Biochemist: What surface does the nanobody cover on this DUF4926 domain-containing protein from Ferruginibacter?

The target: MKYSTGQIVTLLNTEYKPAGRAVICRYEKNSHKYEVDFIYPDREKADKITVPEERLILVSDYVHS

The starting nanobody: QVQLVESGGGLVQAGGSLRLSCAASGRTSSTFATGWFRQAPGKERESVAAINYITDSTHYADSVKGRFTISRDNSKNTVYLQMNSLKPEDTAVYYCAASRRVNSYSEESFPYWGQGTQVTVSS

A model of the two together, with the target as the first chain:
Amino acid sequence: MKYSTGQIVTLLNTEYKPAGRAVICRYEKNSHKYEVDFIYPDREKADKITVPEERLILVSDYVHS
Amino acid sequence: QVQLVESGGGLVQAGGSLRLSCAASGRTSSTFATGWFRQAPGKERESVAAINYITDSTHYADSVKGRFTISRDNSKNTVYLQMNSLKPEDTAVYYCAASRRVNSYSEESFPYWGQGTQVTVSS
């Protein structure tokens, strides 16, 4: 809902601190979670994970904040 | 660089309990999981338990499910392994390790390792 497929976001860890960049894959409406590809700075292959919306922030918001 | 220091090992009678601690220091912001591994004499090192602080998930080897519990104290960068109902076959050197992977528990995903702590369970 809040994020679109292909959008680059910042993933927050369980302490709500930045963990890295992710790309939105899809939204799970019933669970209110996003499936994302987590992007490593030193690996080409991403890892796919599912996280609550609250664990994501806009890249622009991260930079401004 | 992440440094890991295990503590809490020792000698215990079968049926007893121990709590291992793994304290992390250094650049901990890029580590996303802590795992416990063990190696008995003459055997290959095996995964025991892991906790992931991105997915909020835990993993246990079948041989320890229901007896061991992994947990994390975020405020202290410390992960614990509570070992109950210990058996002689749990005797091993226990290692904590830290991973930079958000969804893997395999040994090769853990680049940082502690020095190990001996656990000996007598019958």

Structural biologist: It covers strands bearing the target's Leu11, Phe38 and Ile49, and loops around Thr14 and Asp42. Numbering is sequential along each chain. All structures and binding verdicts here come from computation, not experiment.

Biochemist: What about tryptophan in place of the nanobody's Ile54, glutamate for Arg101 and methionine for Val102?

Structural biologist: Ile54 touches the target's Leu11, Asn13 and Arg55, Arg101 pairs with its Asp47, and Val102 meets its Phe38, Tyr40, Asp47 and Ile49. Binding is predicted to weaken. No reliable pose emerges; larger side chains may crowd the strands.

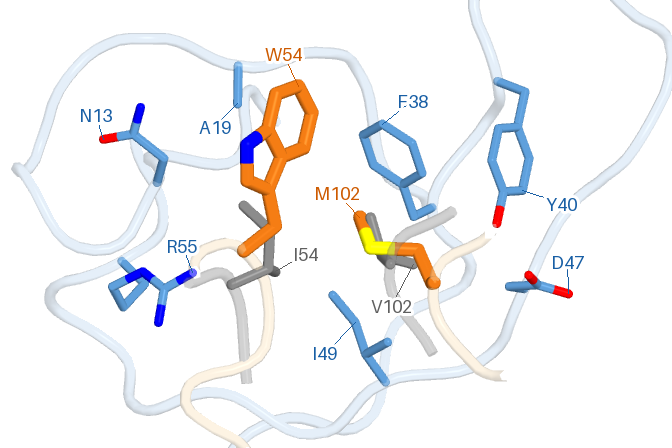
Trp54 and Met102 near target Asn13 and Phe38, with old side chains gray, new ones orange and target residues blue. The close-ups each come from a single predicted structure, whose polar contacts are dashed; some don't hold up in repeat predictions, and the text doesn't count them.

Biochemist: From the start again, tyrosine in place of Phe32 and asparagine for Tyr53?

Structural biologist: Phe32 rests on target Ala19 and Phe38, while Tyr53's backbone hydrogen-bonds to Thr14. The modelled interface improves, making this the current lead. Tyr32 lies against the target's Phe38 and Tyr40, and Asn53 has no steady contact. Aromatic packing may help, though neither substitution is isolated.

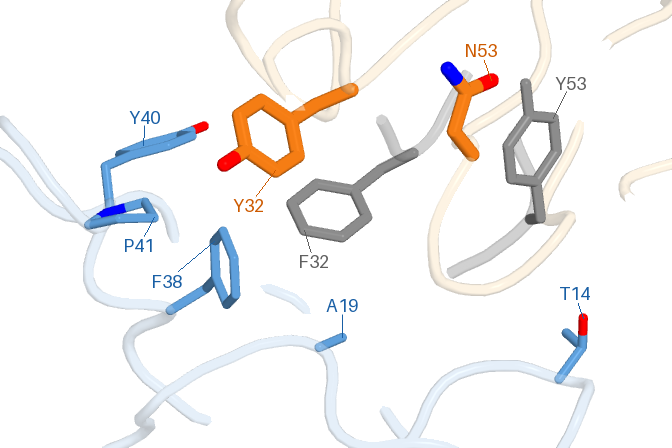
Tyr32 and Asn53 with target Thr14, Phe38 and Tyr40.

Biochemist: Arginine in place of Ser30, with aspartate for Arg101?

Structural biologist: Ser30 has no steady partner; Arg101 pairs with target Asp47, touches Tyr40 and sits near the like-charged Lys45. Predicted binding weakens sharply. Without a dependable pose, the cause is unclear.

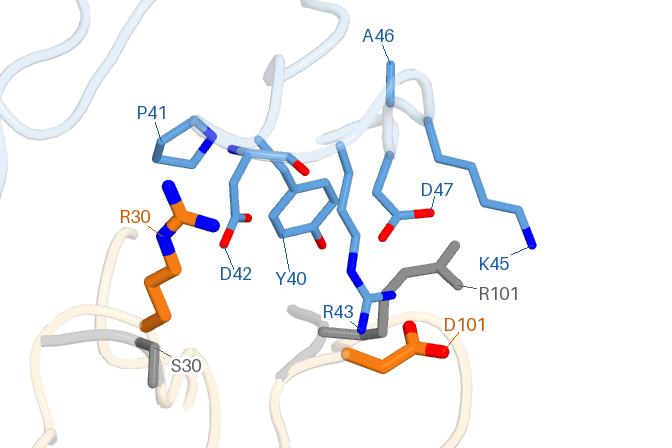
Arg30 and Asp101 overlaid on the lead's pose, near target Asp42 and Lys45.

Biochemist: And methionine in place of Arg100, again with aspartate for Arg101?

Structural biologist: Arg100 only grazes target Tyr40, and Arg101 has its Asp47 salt bridge. The modelled interface deteriorates greatly. No convincing pose shows whether anything replaces that bridge.

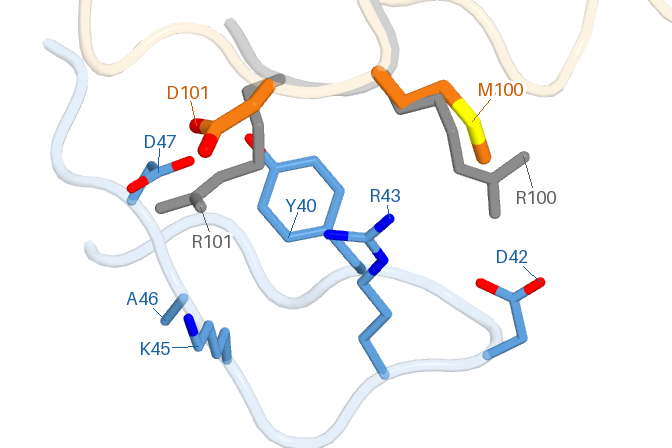
Met100 and Asp101 overlaid on the lead's pose, near target Arg43 and Asp47.

Biochemist: Aspartate in place of Tyr32, alanine for Ile54 and leucine for Val102?

Structural biologist: Tyr32 and Ile54 both touch target Phe38, and Val102 sits against Asp47 and Ile49. This mutant is predicted to bind far more weakly. Its placement is uncertain, but losing a ring and shortening isoleucine plausibly removes hydrophobic packing.

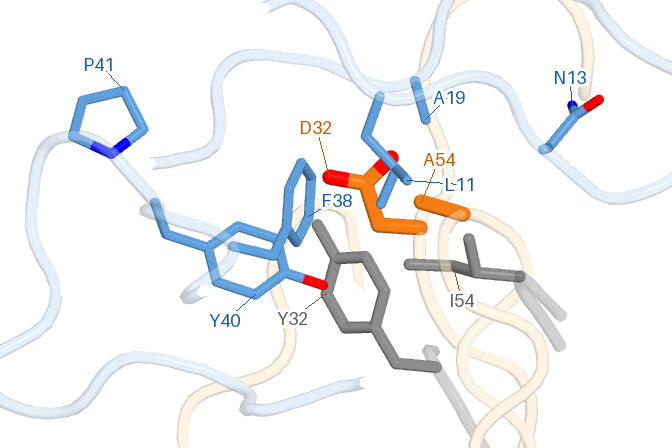
Asp32 and Ala54 near target Leu11, Phe38 and Tyr40.

Biochemist: Phenylalanine in place of Tyr32, with lysines for Arg100 and Asn103?

Structural biologist: Tyr32 meets the target's aromatic pair, Arg100 brushes Tyr40, and Asn103 hydrogen-bonds to the Lys48 backbone. The modelled interface deteriorates badly. No pose is trustworthy; losing Asn103's bond might contribute.

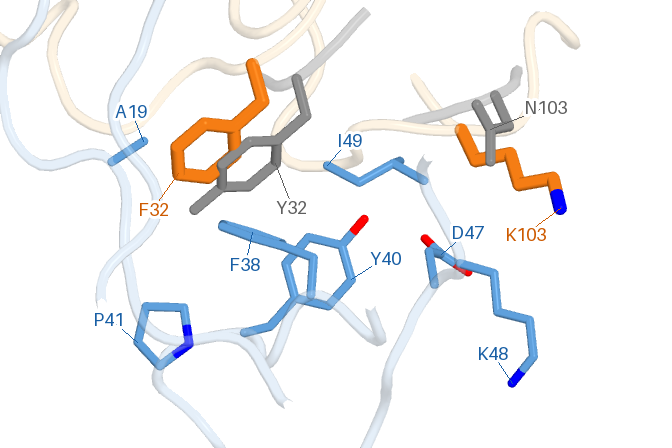
Phe32 and Lys103 near target Phe38 and Lys48.

Biochemist: Phenylalanine in place of Tyr32 again, with proline for Thr55 and serine for Asp56?

Structural biologist: Besides Tyr32's aromatic contacts, Thr55 skims target Ile49 and its neighbours, and Asp56 rests on Thr14. Predicted binding falls steeply. The pose is unresolved, though proline could distort CDR2.

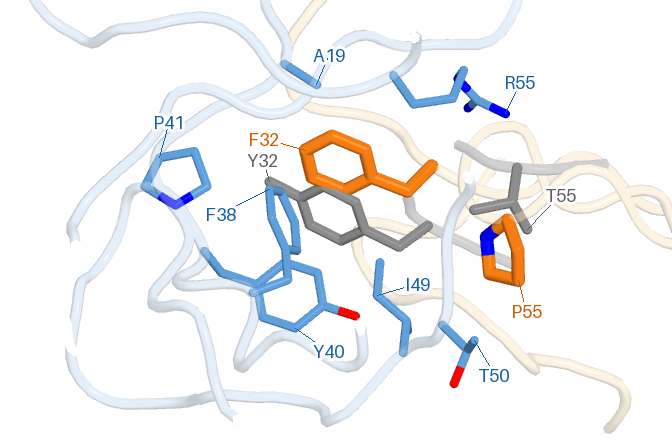
Phe32 and Pro55 near target Tyr40 and Ile49.

Biochemist: Arginine in place of Tyr32 and leucine for Val102?

Structural biologist: Tyr32 covers target Phe38 and Tyr40, and Val102's backbone bonds to Tyr40. Binding is predicted to weaken greatly. There is no firm pose; a charge may suit that aromatic patch poorly, or leucine may fit badly.

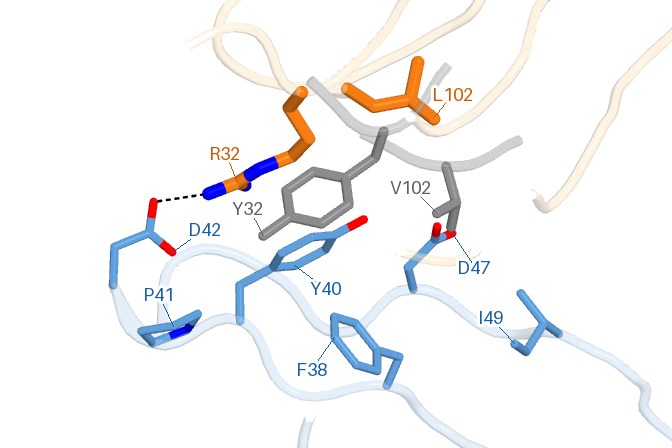
Arg32 and Leu102 near target Phe38, Tyr40 and Ile49.

Biochemist: Leucine in place of Thr55, methionine for Arg100 and aspartate for Arg101?

Structural biologist: Thr55 and Arg100 make only glancing contacts, while Arg101 pairs with target Asp47 beside Lys45. The modelled interface improves, and this becomes the current lead. Leu55 packs against target Ile49, Met100's backbone bonds to Arg43, and Asp101 forms salt bridges with Arg43 and Lys45. The nanobody's Asn53 also gains a backbone bond to Thr14.

The same CDR3 pair fares badly without Leu55, so leucine makes the difference here, perhaps by anchoring a pose in which aspartate reaches the positive loop.

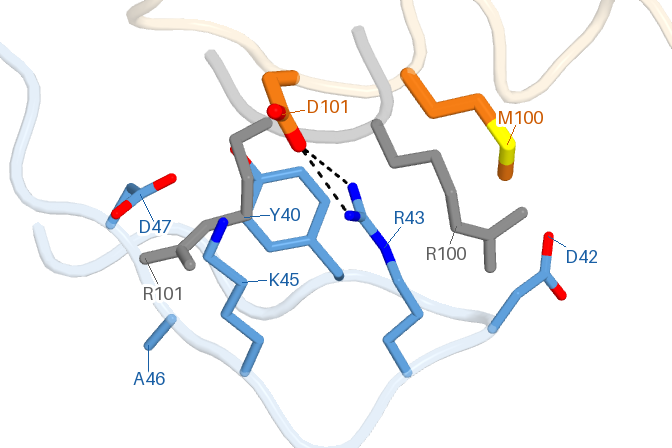
Met100 and Asp101 with target Arg43 and Lys45.

Biochemist: Now arginine in place of Ser30, alone?

Structural biologist: Ser30 now hydrogen-bonds to target Asp42. The substitution is predicted to strengthen binding and joins the current lead. Arg30 lies on Pro41 and forms a salt bridge with Asp42, while the nanobody's Tyr32 gains a bond to the Ala19 backbone. Charge pairing probably helps, though context matters, since Arg30 also appears in an earlier, poorer mutant.

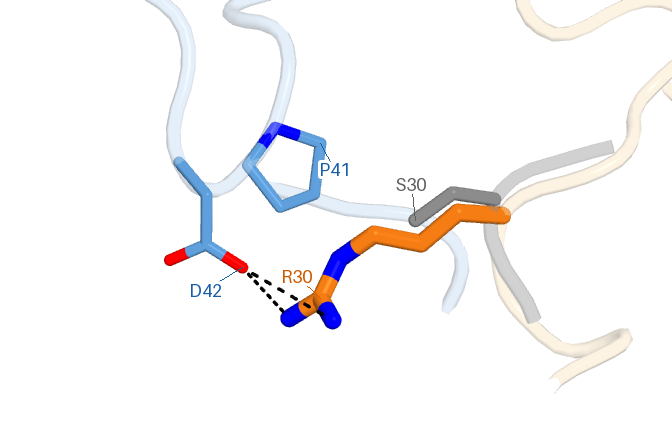
Arg30 beside target Pro41 and Asp42.

Biochemist: Threonine in place of Tyr32, with leucines for Asp101 and Asn103?

Structural biologist: These residues bond to the target's Ala19 backbone, Arg43 and Lys45, and Lys48 backbone, respectively. The modelled interface deteriorates severely. No credible pose remains, and leucine cannot supply those polar side-chain interactions.

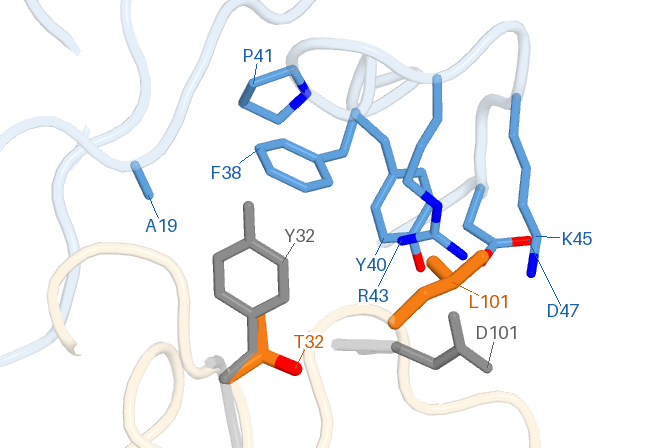
Thr32 and Leu101 overlaid on the lead's pose, near target Phe38, Arg43 and Lys45.

Biochemist: Lysine in place of Arg27, tyrosine for Arg30 and tryptophan for Tyr32?

Structural biologist: Both arginines pair with target Asp42, and Tyr32 touches Ala19, Phe38 and Tyr40. Predicted binding is much weaker. The pose is doubtful, but tyrosine offers Asp42 no charge, and tryptophan may be too bulky.

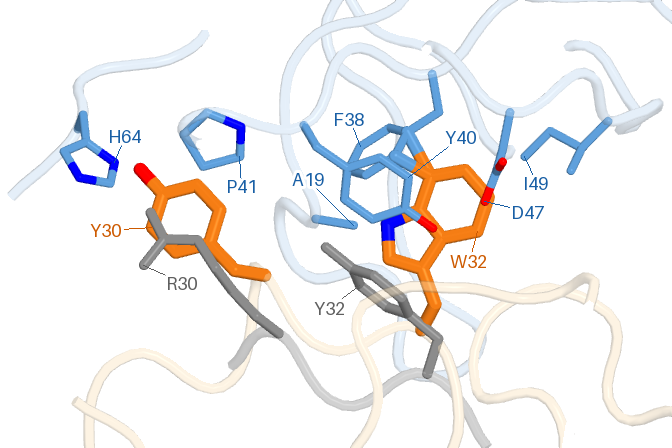
Tyr30 and Trp32 near target Phe38, Tyr40 and Pro41.

Biochemist: Just tyrosine in place of Asn103?

Structural biologist: Asn103 hydrogen-bonds to the target's Lys48 backbone. This substitution alone is predicted to weaken binding drastically. No clear pose forms, suggesting that a compact amide suits this strand better than a large ring.

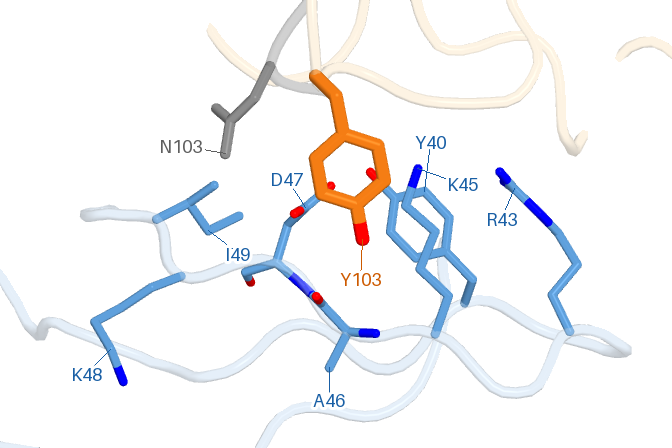
Tyr103 overlaid on the lead's pose, near target Asp47 and Lys48.

Biochemist: Isoleucine in place of Thr31 and valine for Ala33?

Structural biologist: Neither old residue steadily touches the target. The modelled interface improves, and both substitutions enter the current lead. The new residues make no steady contact either, so contacts cannot explain the gain; they might stabilize CDR1.

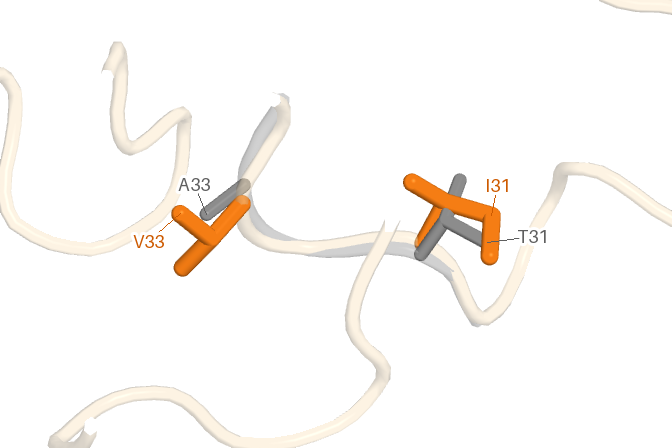
Ile31 and Val33, with no target residue close enough to draw.

Biochemist: Tyrosine in place of Arg30 and methionine for Asn53?

Structural biologist: Arg30 meets target Pro41 and Asp42, and Asn53 has two backbone bonds to Thr14. Binding is predicted to weaken markedly. Tyr30 touches both of Arg30's partners but loses the salt bridge. Met53 keeps one Thr14 bond and contacts target Glu15. The added packing apparently cannot repay the lost polar interactions.

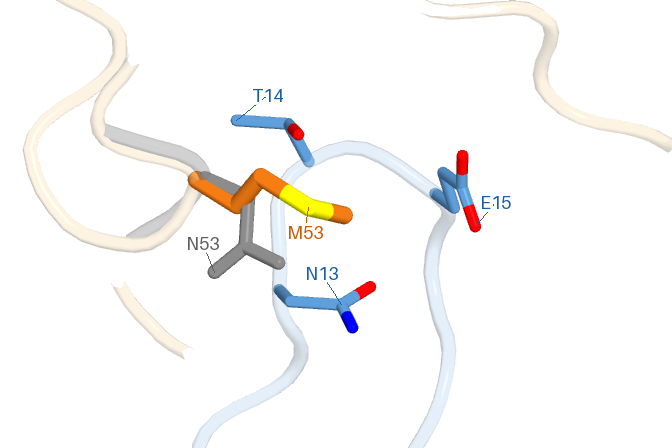
Met53 beside target Asn13, Thr14 and Glu15.

Biochemist: Tyrosine in place of Val102 and tryptophan for Asn103?

Structural biologist: Val102 nestles against target Phe38, Tyr40 and Asp47, while Asn103 bonds to Lys48. The modelled interface deteriorates heavily. The pose is unreliable, and two large rings probably overfill the space.

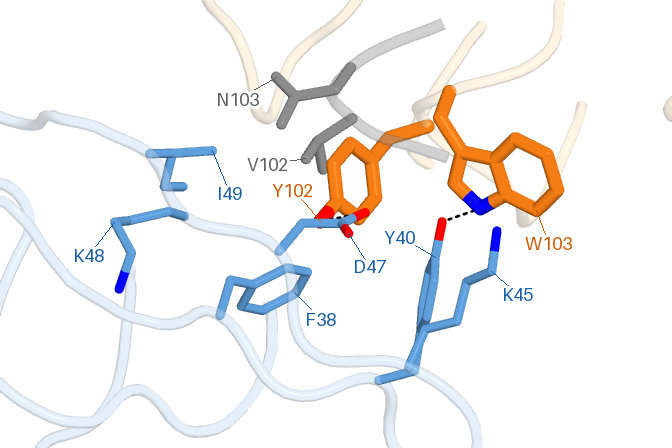
Tyr102 and Trp103 near target Phe38, Asp47 and Lys48.

Biochemist: Arginine in place of Asn53, phenylalanine for Leu55 and glycine for Asp101?

Structural biologist: Their target partners are Thr14, Ile49, and the Arg43 and Lys45 pair, respectively. Predicted binding drops a long way. No settled pose singles out a cause, though glycine necessarily forfeits both salt bridges.

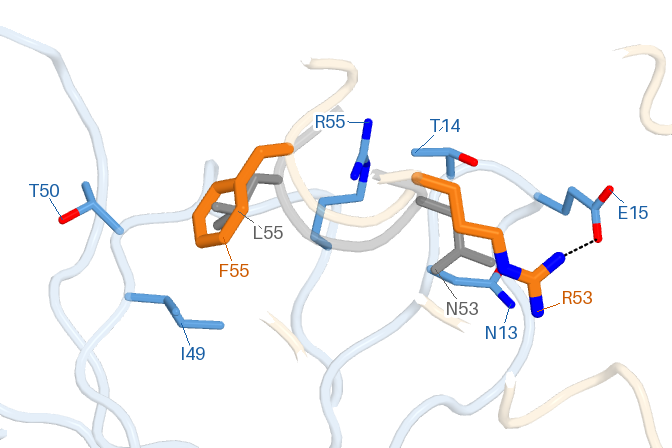
Arg53 and Phe55 near target Thr14 and Ile49.

Biochemist: Aspartate in place of Tyr32 and leucine for Asn53?

Structural biologist: Tyr32 contacts target Ala19, Phe38 and Tyr40, and Asn53 bonds to Thr14. The modelled interface deteriorates substantially. The placement is again uncertain; aspartate seems a poor partner for two aromatic rings.

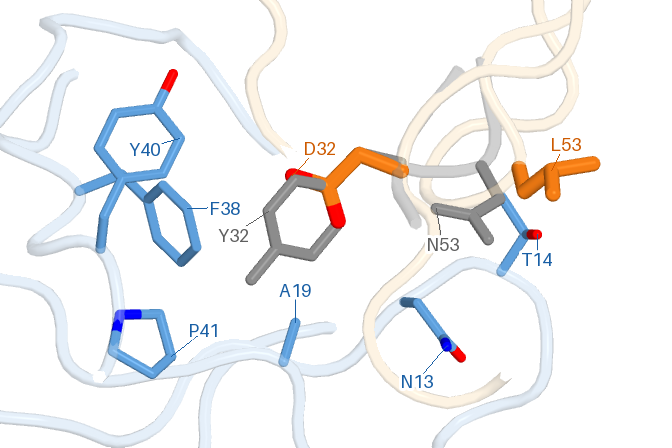
Asp32 and Leu53 overlaid on the lead's pose, near target Thr14, Phe38 and Tyr40.

Biochemist: Which design comes out best overall?

Structural biologist: The one carrying Arg30, Ile31, Tyr32, Val33, Asn53, Leu55, Met100 and Asp101. It has a confidently modelled interface and is predicted to bind far better than the start.

Its sequence: QVQLVESGGGLVQAGGSLRLSCAASGRTSRIYVTGWFRQAPGKERESVAAINNILDSTHYADSVKGRFTISRDNSKNTVYLQMNSLKPEDTAVYYCAASMDVNSYSEESFPYWGQGTQVTVSS

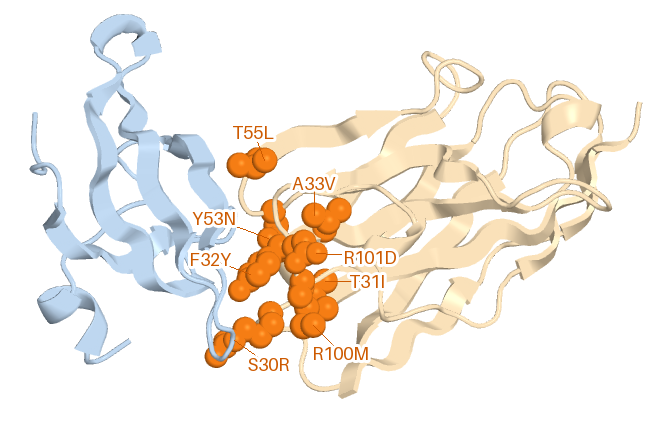
The final complex, target pale blue and nanobody pale orange, with side chains that differ from the start as orange spheres.

Biochemist: So what does this target want from a binder?

Structural biologist: The predictions favor hydrophobic packing flanked by matched charges. The nanobody's Tyr32 and compact Val102 cover target Phe38 and Tyr40, while aliphatic Ile54 and Leu55 meet target Leu11 and Ile49. Arg30 complements the target's Asp42, and Asp101 complements its Arg43 and Lys45, but both are favored only in designs containing Leu55. Asn53's backbone and Asn103's amide hydrogen-bond to target Thr14 and Lys48.

They argue against bulk at nanobody positions 102 and 103, replacing Tyr32, and removing those salt bridges. Of these warnings, only tyrosine at 103 rests on a single substitution; the others are inferred from combined changes.